Engineer: The site on this Bacteroidales TerB family tellurite resistance protein mixes greasy side chains with acidic and basic ones. How does a small helical binder cover the former while accommodating the charges?

The target is: MNTDIKNLAAVLATVVWADGVYDEAEKVAVEEIAEALELDNAELTAAVEAALGEVENMNEEQVNEYILNNSAEIDEEEAEIVFEAALQIAIVDGVLGTEEVDNLLAVASALGIDDARAVLLIIDLAKEEEELELAF

The starting 65-residue minibinder is: QEIDFEKLTVEDLKEFAELFSEEVRELVESLGGDLEKIRKYFRFLSKYVPDFKEAMLKFIKERNQ

Computed backbone of the complex, before any changes:
């Protein structure tokens, strides 16, 4: 993976920020992402926690700028991999609402992913997750 | 400019999907003619993808002539 672990962690942290919760389910999701992408779990976890500290007191405008700045460093070829990692965190509580979708679409846009493609990627996951609720 | 999905048959939605894109066609095919799931995901696409909504409204208007 060519993407800097710091930039990946920043994107993931903005999804946690939108959800407002960083519990055991989110920590397990980060571990699964590290394993799937063959990244060091301790390094990714530390980077995510550092990024959460940075965004903790940001308002929406500041978070959107943070997403843009960190996503600009991510290779176009890895954009969908990063987006799908962000999506995994967004769905851990079993519900995908308007705020989560808006945040995911902001992430997709910053990564250069077309809005139709981003929505279709979300649908692909929702098809396979029997209990995932689309609450909008 | 709202889409009335209750007036669209599974055949209508399959036909639209064929015209719109290969990805949407494949989505509909994977759902096996489950009308309620096709409507659910087309509502999602319509809400967040303006080009999808515009194309669908055009499709509906042309078929009613």
């Amino acid at each position: 993976m060519n993407t800097d672990i710091k930039n990946l962690a920043a994107v993931l942290a903005t999804v946690v920020w939108a959800d407002g919760v960083y519990d055991e389910a989110e920590k397990v999701a980060v571990e699964e992402i590290a394993e799937a992408l063959e990244l060091d779990n301790a390094e990714l976890t530390a980077a995510v926690e550092a990024a959460l500290g940075e965004v903790e007191n940001m308002n929406e405008e500041q978070v959107n700028e943070y997403i843009l700045n960190n996503s600009a460093e991510i290779d176009e070829e890895e954009a969908e991999i990063v987006f799908e990692a962000a999506l995994q965190i967004a769905i851990v509580d079993g519900v995908l609402g308007t705020e989560e979708v808006d945040n995911l679409l902001a992430v997709a846009s910053a990564l250069g992913i077309d809005d139709a493609r981003a929505v279709l990627l979300i649908i692909d996951l929702a098809k396979e997750e029997e209990e995932l609720e689309l609450a909008f | 400019q709202e889409i009335d999905f209750e007036k669209l048959t599974v055949e209508d939605l399959k036909e639209f999907a064929e015209l719109f894109s290969e990805e949407v066609r494949e989505l509909v095919e994977s759902l096996g003619g489950d009308l309620e799931k096709i409507r659910k995901y087309f509502r999602f696409l319509s809400k967040y993808v303006p080009d999808f909504k515009e194309a669908m409204l055009k499709f509906i208007k042309e078929r009613n002539q």

Analyst: All the structures and binding outcomes here are computed, with nothing measured. The starting binder lays helices 2 and 3 against a mostly helical surface that includes the target's Val101, Val119, Leu120 and Ile123. Any residue I mention from Thr98 upward belongs to the target, and the lower numbers are the binder's.

Engineer: What about K40A+Y48L? In helix 3, Lys40 grazes the target's Leu134, and Tyr48 rests on Val101 and Leu105.

Analyst: It comes out far behind in the prediction. Ala40 brushes Phe136, while Leu48 keeps the tyrosine's partners and adds Val119. Losing the broad aromatic face may matter, but Ala40 could share the blame.

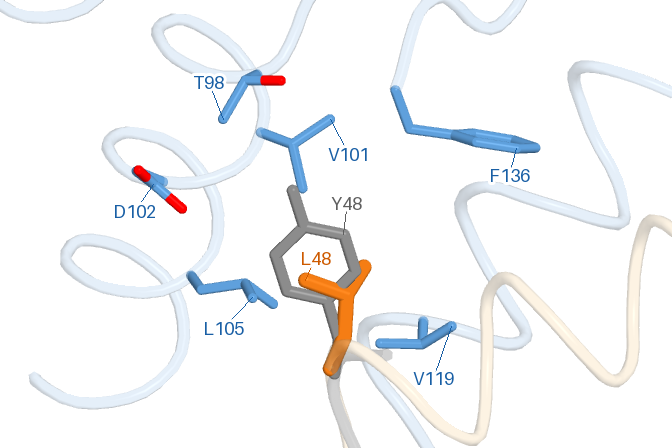
Y48L near the target's Val101, Leu105 and Val119, with the old side chain gray, the new one orange and target residues blue. Each close-up shows one of several predicted models, with close polar atoms joined by dashes; the discussion ignores those that don't recur across predictions.

Engineer: And Y41W+Y48F? Tyr41, also in helix 3, lies against Ile123, Lys127 and Leu134.

Analyst: The modelled interface deteriorates. Trp41 adds Ala126, and Phe48 adds Thr98 and Phe136, so the extra contacts do not explain the result.

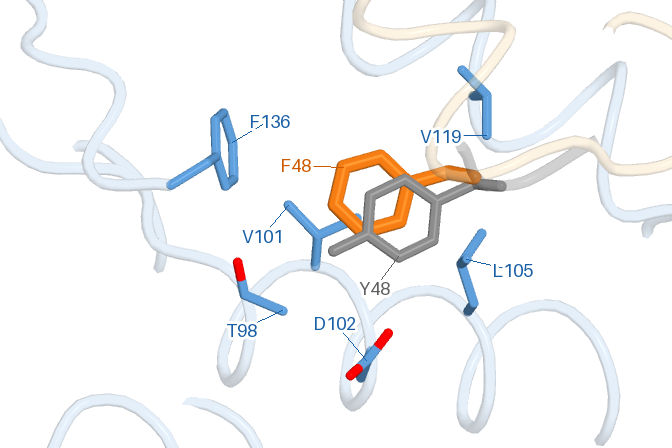
Y48F beside the target's Thr98, Val101, Leu105 and Phe136.

Engineer: In helix 2, Glu23 forms a salt bridge with Arg117 and touches Leu120, while Leu27 meets Ile123. How does E23F+L27I fare?

Analyst: It is far inferior by the score, and the model finds no reliable placement for the binder. Phenylalanine cannot pair with arginine's charge, and β-branched isoleucine suits helices less than leucine. Either might contribute.

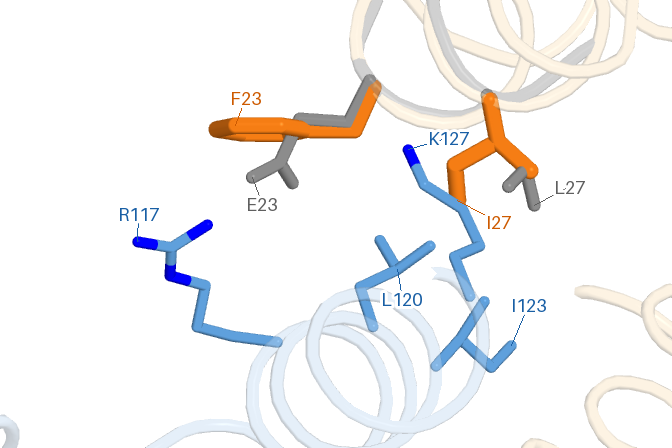
E23F+L27I overlaid on the earlier pose, near the target's Arg117, Leu120, Ile123 and Lys127.

Engineer: Does E23D+Y41M, changing the partners of Arg117 and Leu134, make a difference?

Analyst: It is expected to hurt badly, again leaving the docking uncertain. Aspartate keeps the charge but has less reach, and methionine lacks the flat ring, though their effects cannot be separated.

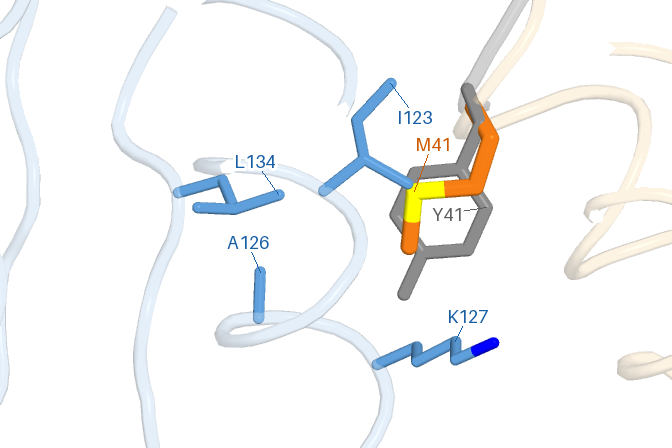
Y41M with the target's Ile123, Ala126, Lys127 and Leu134.

Engineer: Phe44 in helix 3 sits among Val101, Val119, Ile122, Ile123, Leu134 and Phe136. What does F44G do?

Analyst: It comes out ahead in the prediction and becomes the working design. Gly44 only skims Val119 and Phe136, while Tyr41 gains contact with Phe136. The vacancy may let neighbors settle differently, but the contacts hardly explain a gain from removing so much hydrophobic surface.

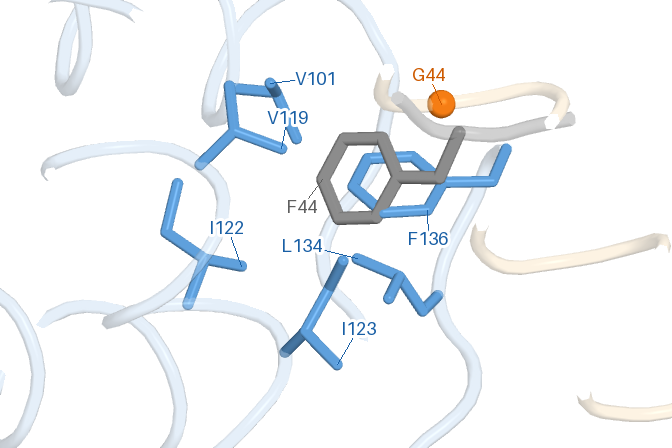
F44G amid the target's Val101, Val119, Ile122, Ile123, Leu134 and Phe136.

Engineer: From there, what of L27M+L31D in helix 2? Leu27 touches Ile123, and Leu31 has no stable partner.

Analyst: The pair is inferior by the score. Met27 spans Leu120 and Ile123 and makes a backbone hydrogen bond with Lys127, which also pairs with Asp31. Tyr41 loses Phe136, however, and the new salt bridge may not repay the cost of stripping water from the charges.

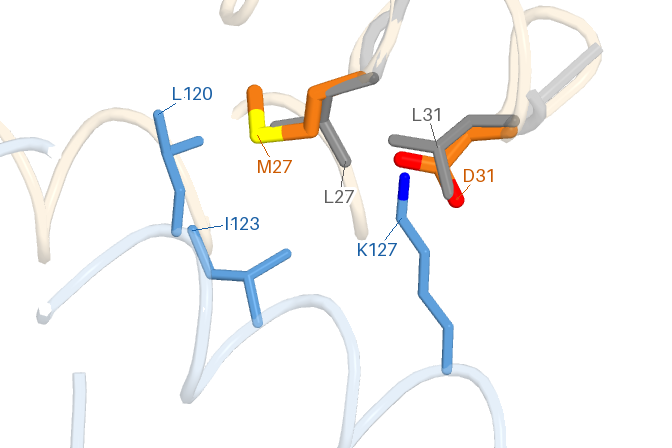
L27M+L31D facing the target's Leu120, Ile123 and Lys127.

Engineer: And Y48F alone? Tyr48 now contacts Val101, Leu105 and Phe136.

Analyst: The prediction is about level, so Tyr48 stays. Phe48 adds Thr98, and the binder's Lys47 hydrogen-bonds to Thr98 and the Ala135 backbone, while Tyr41 loses Phe136. The hydroxyl appears dispensable.

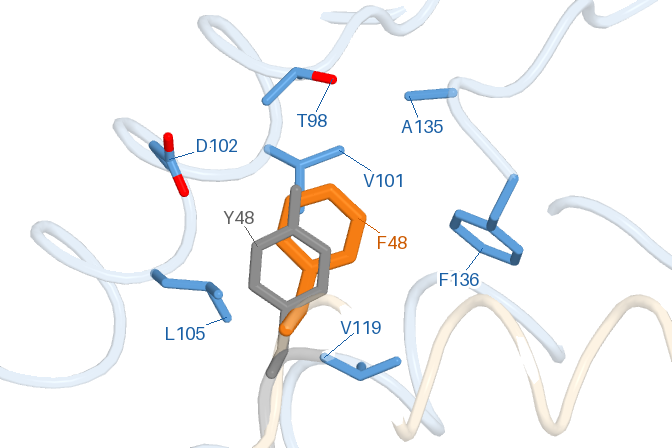
Y48F near the target's Thr98, Val101, Leu105, Ala135 and Phe136.

Engineer: Val49, in the loop after helix 3, nestles against Asp115, Ala116 and Val119. What happens with V49F?

Analyst: The modelled interface deteriorates sharply, and no trustworthy pose emerges. A ring probably needs more room than this spot offers.

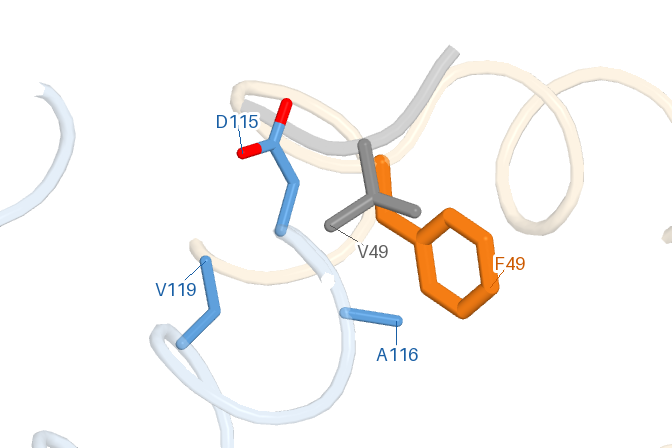
V49F beside the target's Asp115, Ala116 and Val119.

Engineer: Ile38 in helix 3 makes no lasting target contact. How about I38P?

Analyst: That step comes out far behind in the prediction. Pro38 also stays clear of the target, but Tyr41 loses Phe136. Proline lacks a backbone NH and likely distorts the helix carrying much of the interface.

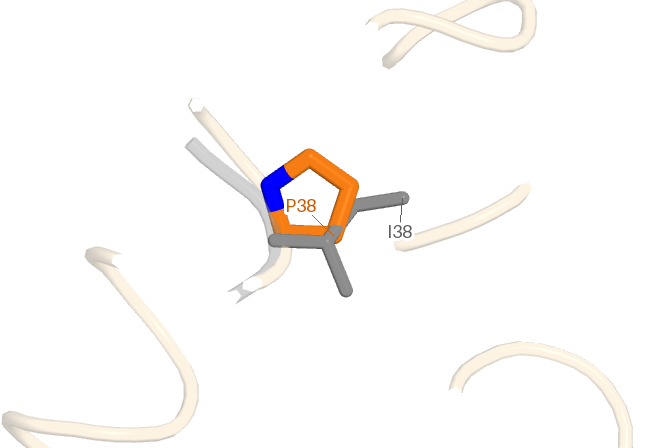
I38P, with no target residue close enough to draw.

Engineer: What about G44A, where glycine just skims Val119 and Phe136?

Analyst: It is expected to hurt a great deal. Ala44 contacts Phe136, and Tyr41 no longer does. Perhaps a methyl disturbs the arrangement glycine allows without filling the pocket as phenylalanine does; size alone cannot explain it.

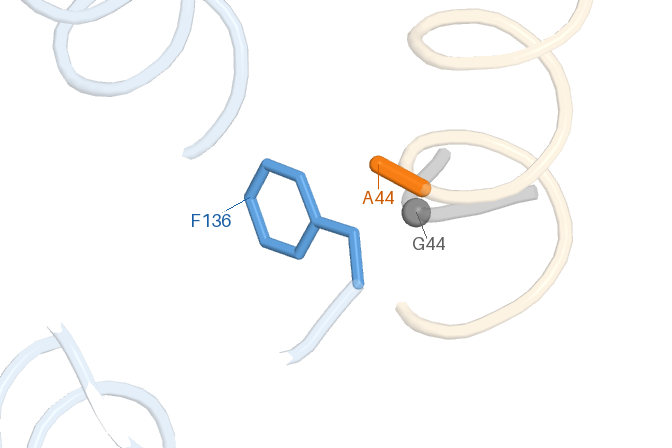
G44A next to the target's Phe136.

Engineer: And L27Q, at the residue resting on Ile123?

Analyst: It is much inferior by the score, and the binder shifts. Gln27 hydrogen-bonds to Arg117 and touches Leu120, Glu23 lands near the like-charged Asp114, and the binder's Ser30 loses its hydrogen bond to Lys127. Leucine's nonpolar contact probably helps keep helix 2 in register.

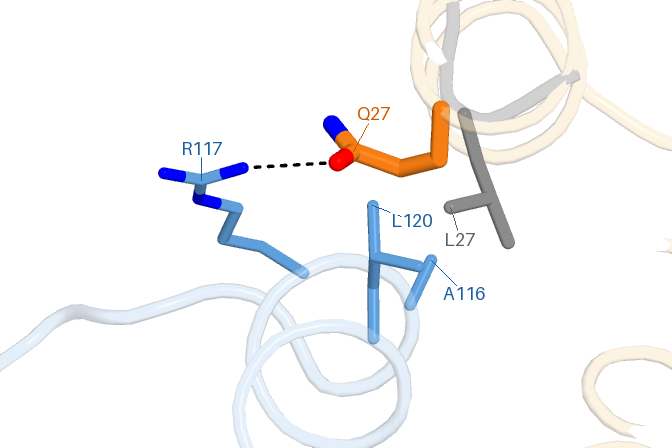
L27Q near the target's Ala116, Arg117 and Leu120, with the old binder overlaid on the new pose.

Engineer: In helix 3, Lys37 grazes Glu130, and Lys40 grazes Leu134 and Phe136. What does K37D+K40Y give?

Analyst: The modelled interface deteriorates. Asp37 pairs with Lys127, and Tyr40 lies on Ile123, Lys127 and Phe136. Meanwhile Leu27 loses Ile123, Ser30 loses Lys127 and Glu23 approaches Asp114, suggesting that the new contacts displace helix 2.

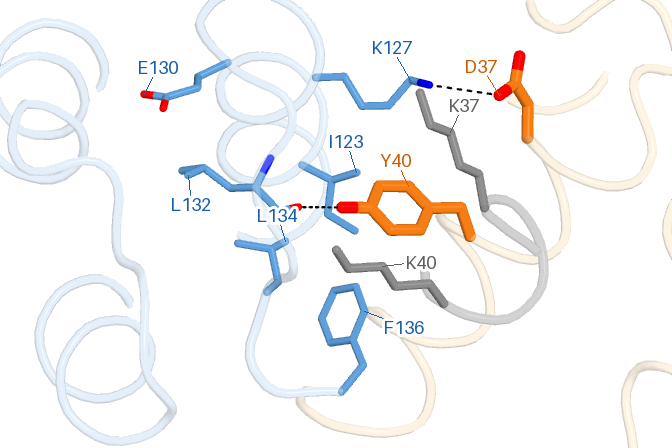
K37D+K40Y around the target's Ile123, Lys127, Glu130 and Phe136.

Engineer: How does Y48F+D51R compare? Tyr48 touches Val101, Leu105 and Phe136, while Asp51 in helix 4 has no regular partner.

Analyst: It is superior by the score and becomes the working design. Arg51 forms a salt bridge with Asp114, and Phe48 and Lys47 gain the same contacts as with Y48F alone. Since that substitution is neutral by itself, the gain likely comes from replacing an acid with a base near an acidic target loop.

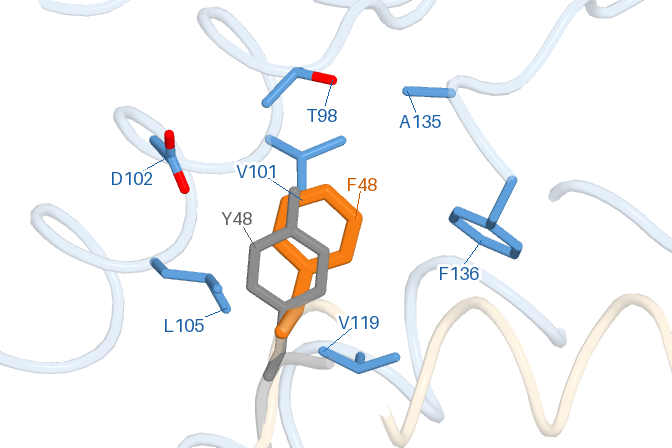
Y48F with the target's Thr98, Val101, Leu105, Ala135 and Phe136.

Engineer: Leu45 in helix 3 fits against Val119, Leu120 and Ile123. What about L45W?

Analyst: The variant comes out far behind in the prediction. Trp45 keeps those partners, touches Ala116 and hydrogen-bonds to its backbone. The contacts show no obvious fault, though indole may be too bulky to seat comfortably.

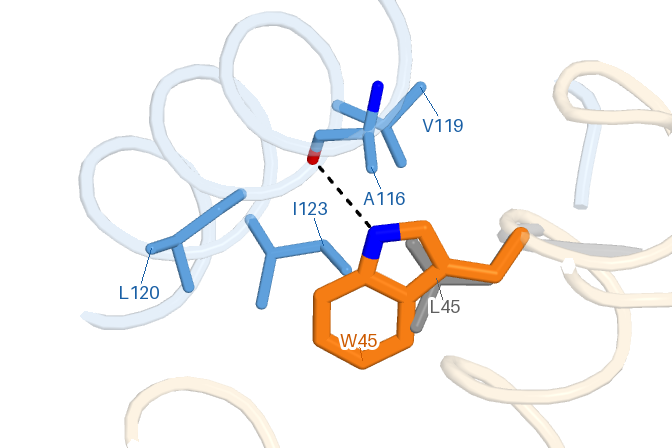
L45W against the target's Ala116, Val119, Leu120 and Ile123.

Engineer: And E23G+F48Y? Glu23 engages Arg117 and Leu120, and Phe48 covers Thr98, Val101, Leu105 and Phe136.

Analyst: The pair is expected to hurt. Gly23 forfeits the salt bridge and only brushes Leu120, while Tyr48 and Lys47 lose their hold on Thr98. The two rings perform alike earlier, so glycine is the likelier cause.

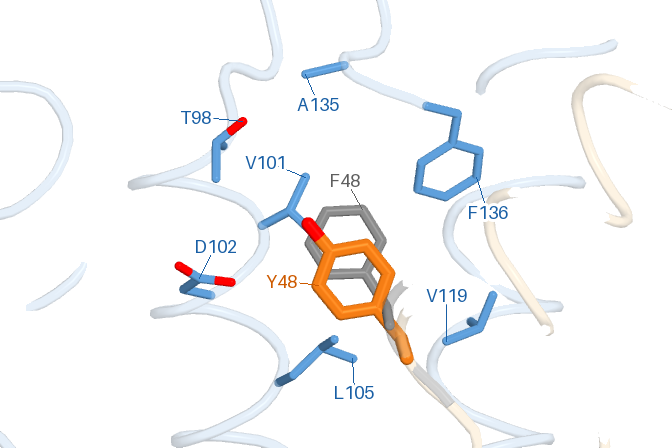
F48Y near the target's Thr98, Val101, Leu105 and Phe136.

Engineer: What comes of L45V+V49Y? Leu45 meets Val119, Leu120 and Ile123, and Val49 meets Asp115, Ala116 and Val119.

Analyst: The modelled interface deteriorates severely. Val45 retains only Ile123 and Tyr49 only Ala116, so both abandon Val119. Ser30's hydrogen bond also disappears. A shorter side chain at 45 and a bulkier one at 49 could each spoil the fit.

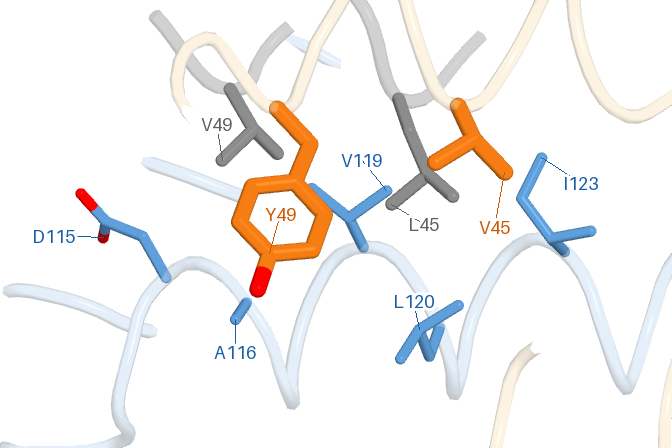
L45V+V49Y beside the target's Asp115, Ala116, Val119, Leu120 and Ile123.

Engineer: And K7A+G44F? Lys7 sits in a loop without steady target contact, and Gly44 skims Val119 and Phe136.

Analyst: This is superior by the score and is carried forward. Ala7 has no stable partner either, while Phe44 refills its hydrophobic pocket, and Lys47 trades its hydrogen bonds for packing on Phe136. Burying the ring plausibly helps, yet glycine beats it in the starting design. The changes at 48 and 51 may alter that preference, or Ala7 may act indirectly.

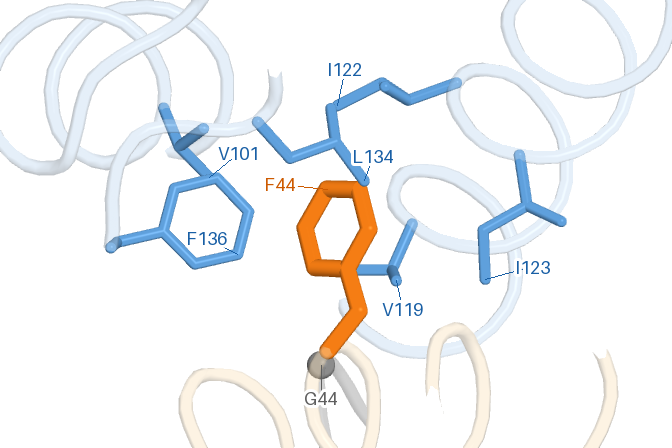
G44F among the target's Val101, Val119, Ile122, Ile123, Leu134 and Phe136.

Engineer: Which design is best overall?

Analyst: That last one, which differs from the start by K7A+Y48F+D51R. It comes out far ahead of the start in the prediction, with a confidently modelled interface.

Its sequence is: QEIDFEALTVEDLKEFAELFSEEVRELVESLGGDLEKIRKYFRFLSKFVPRFKEAMLKFIKERNQ

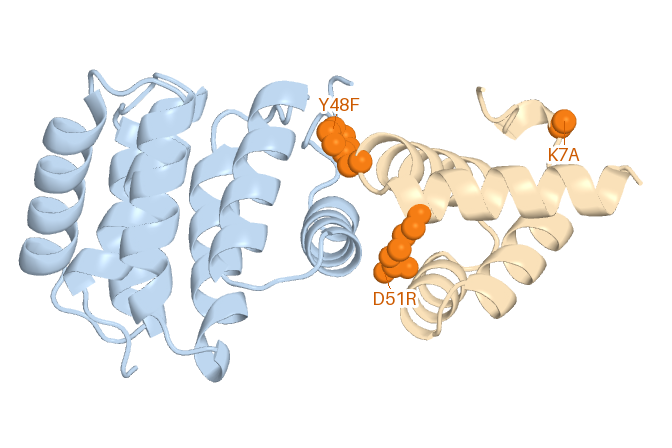
The final complex, with the target pale blue, the binder pale orange and side chains that differ from the start as orange spheres.

Engineer: So what does this target want from a binder?

Analyst: The predictions favor a closely fitted hydrophobic center: Tyr41 and Leu27 on the target's Ile123, Leu45 and a compact Val49 on Val119, and an aromatic ring at 48 over Val101 and Leu105. Phe44 fills the central pocket in the best design, although its advantage over glycine seems to depend on the rest of the sequence. At the rim, they favor Glu23 opposite Arg117 and Arg51 opposite Asp114, with Ser30 hydrogen-bonding to Lys127.

They disfavor bulky rings at 45 or 49, glutamine at 27, alanine at 44 and proline in helix 3. Variants that add an acid facing Lys127 also fall behind, though always alongside another substitution. New contacts appear most useful when they leave the existing packing in place.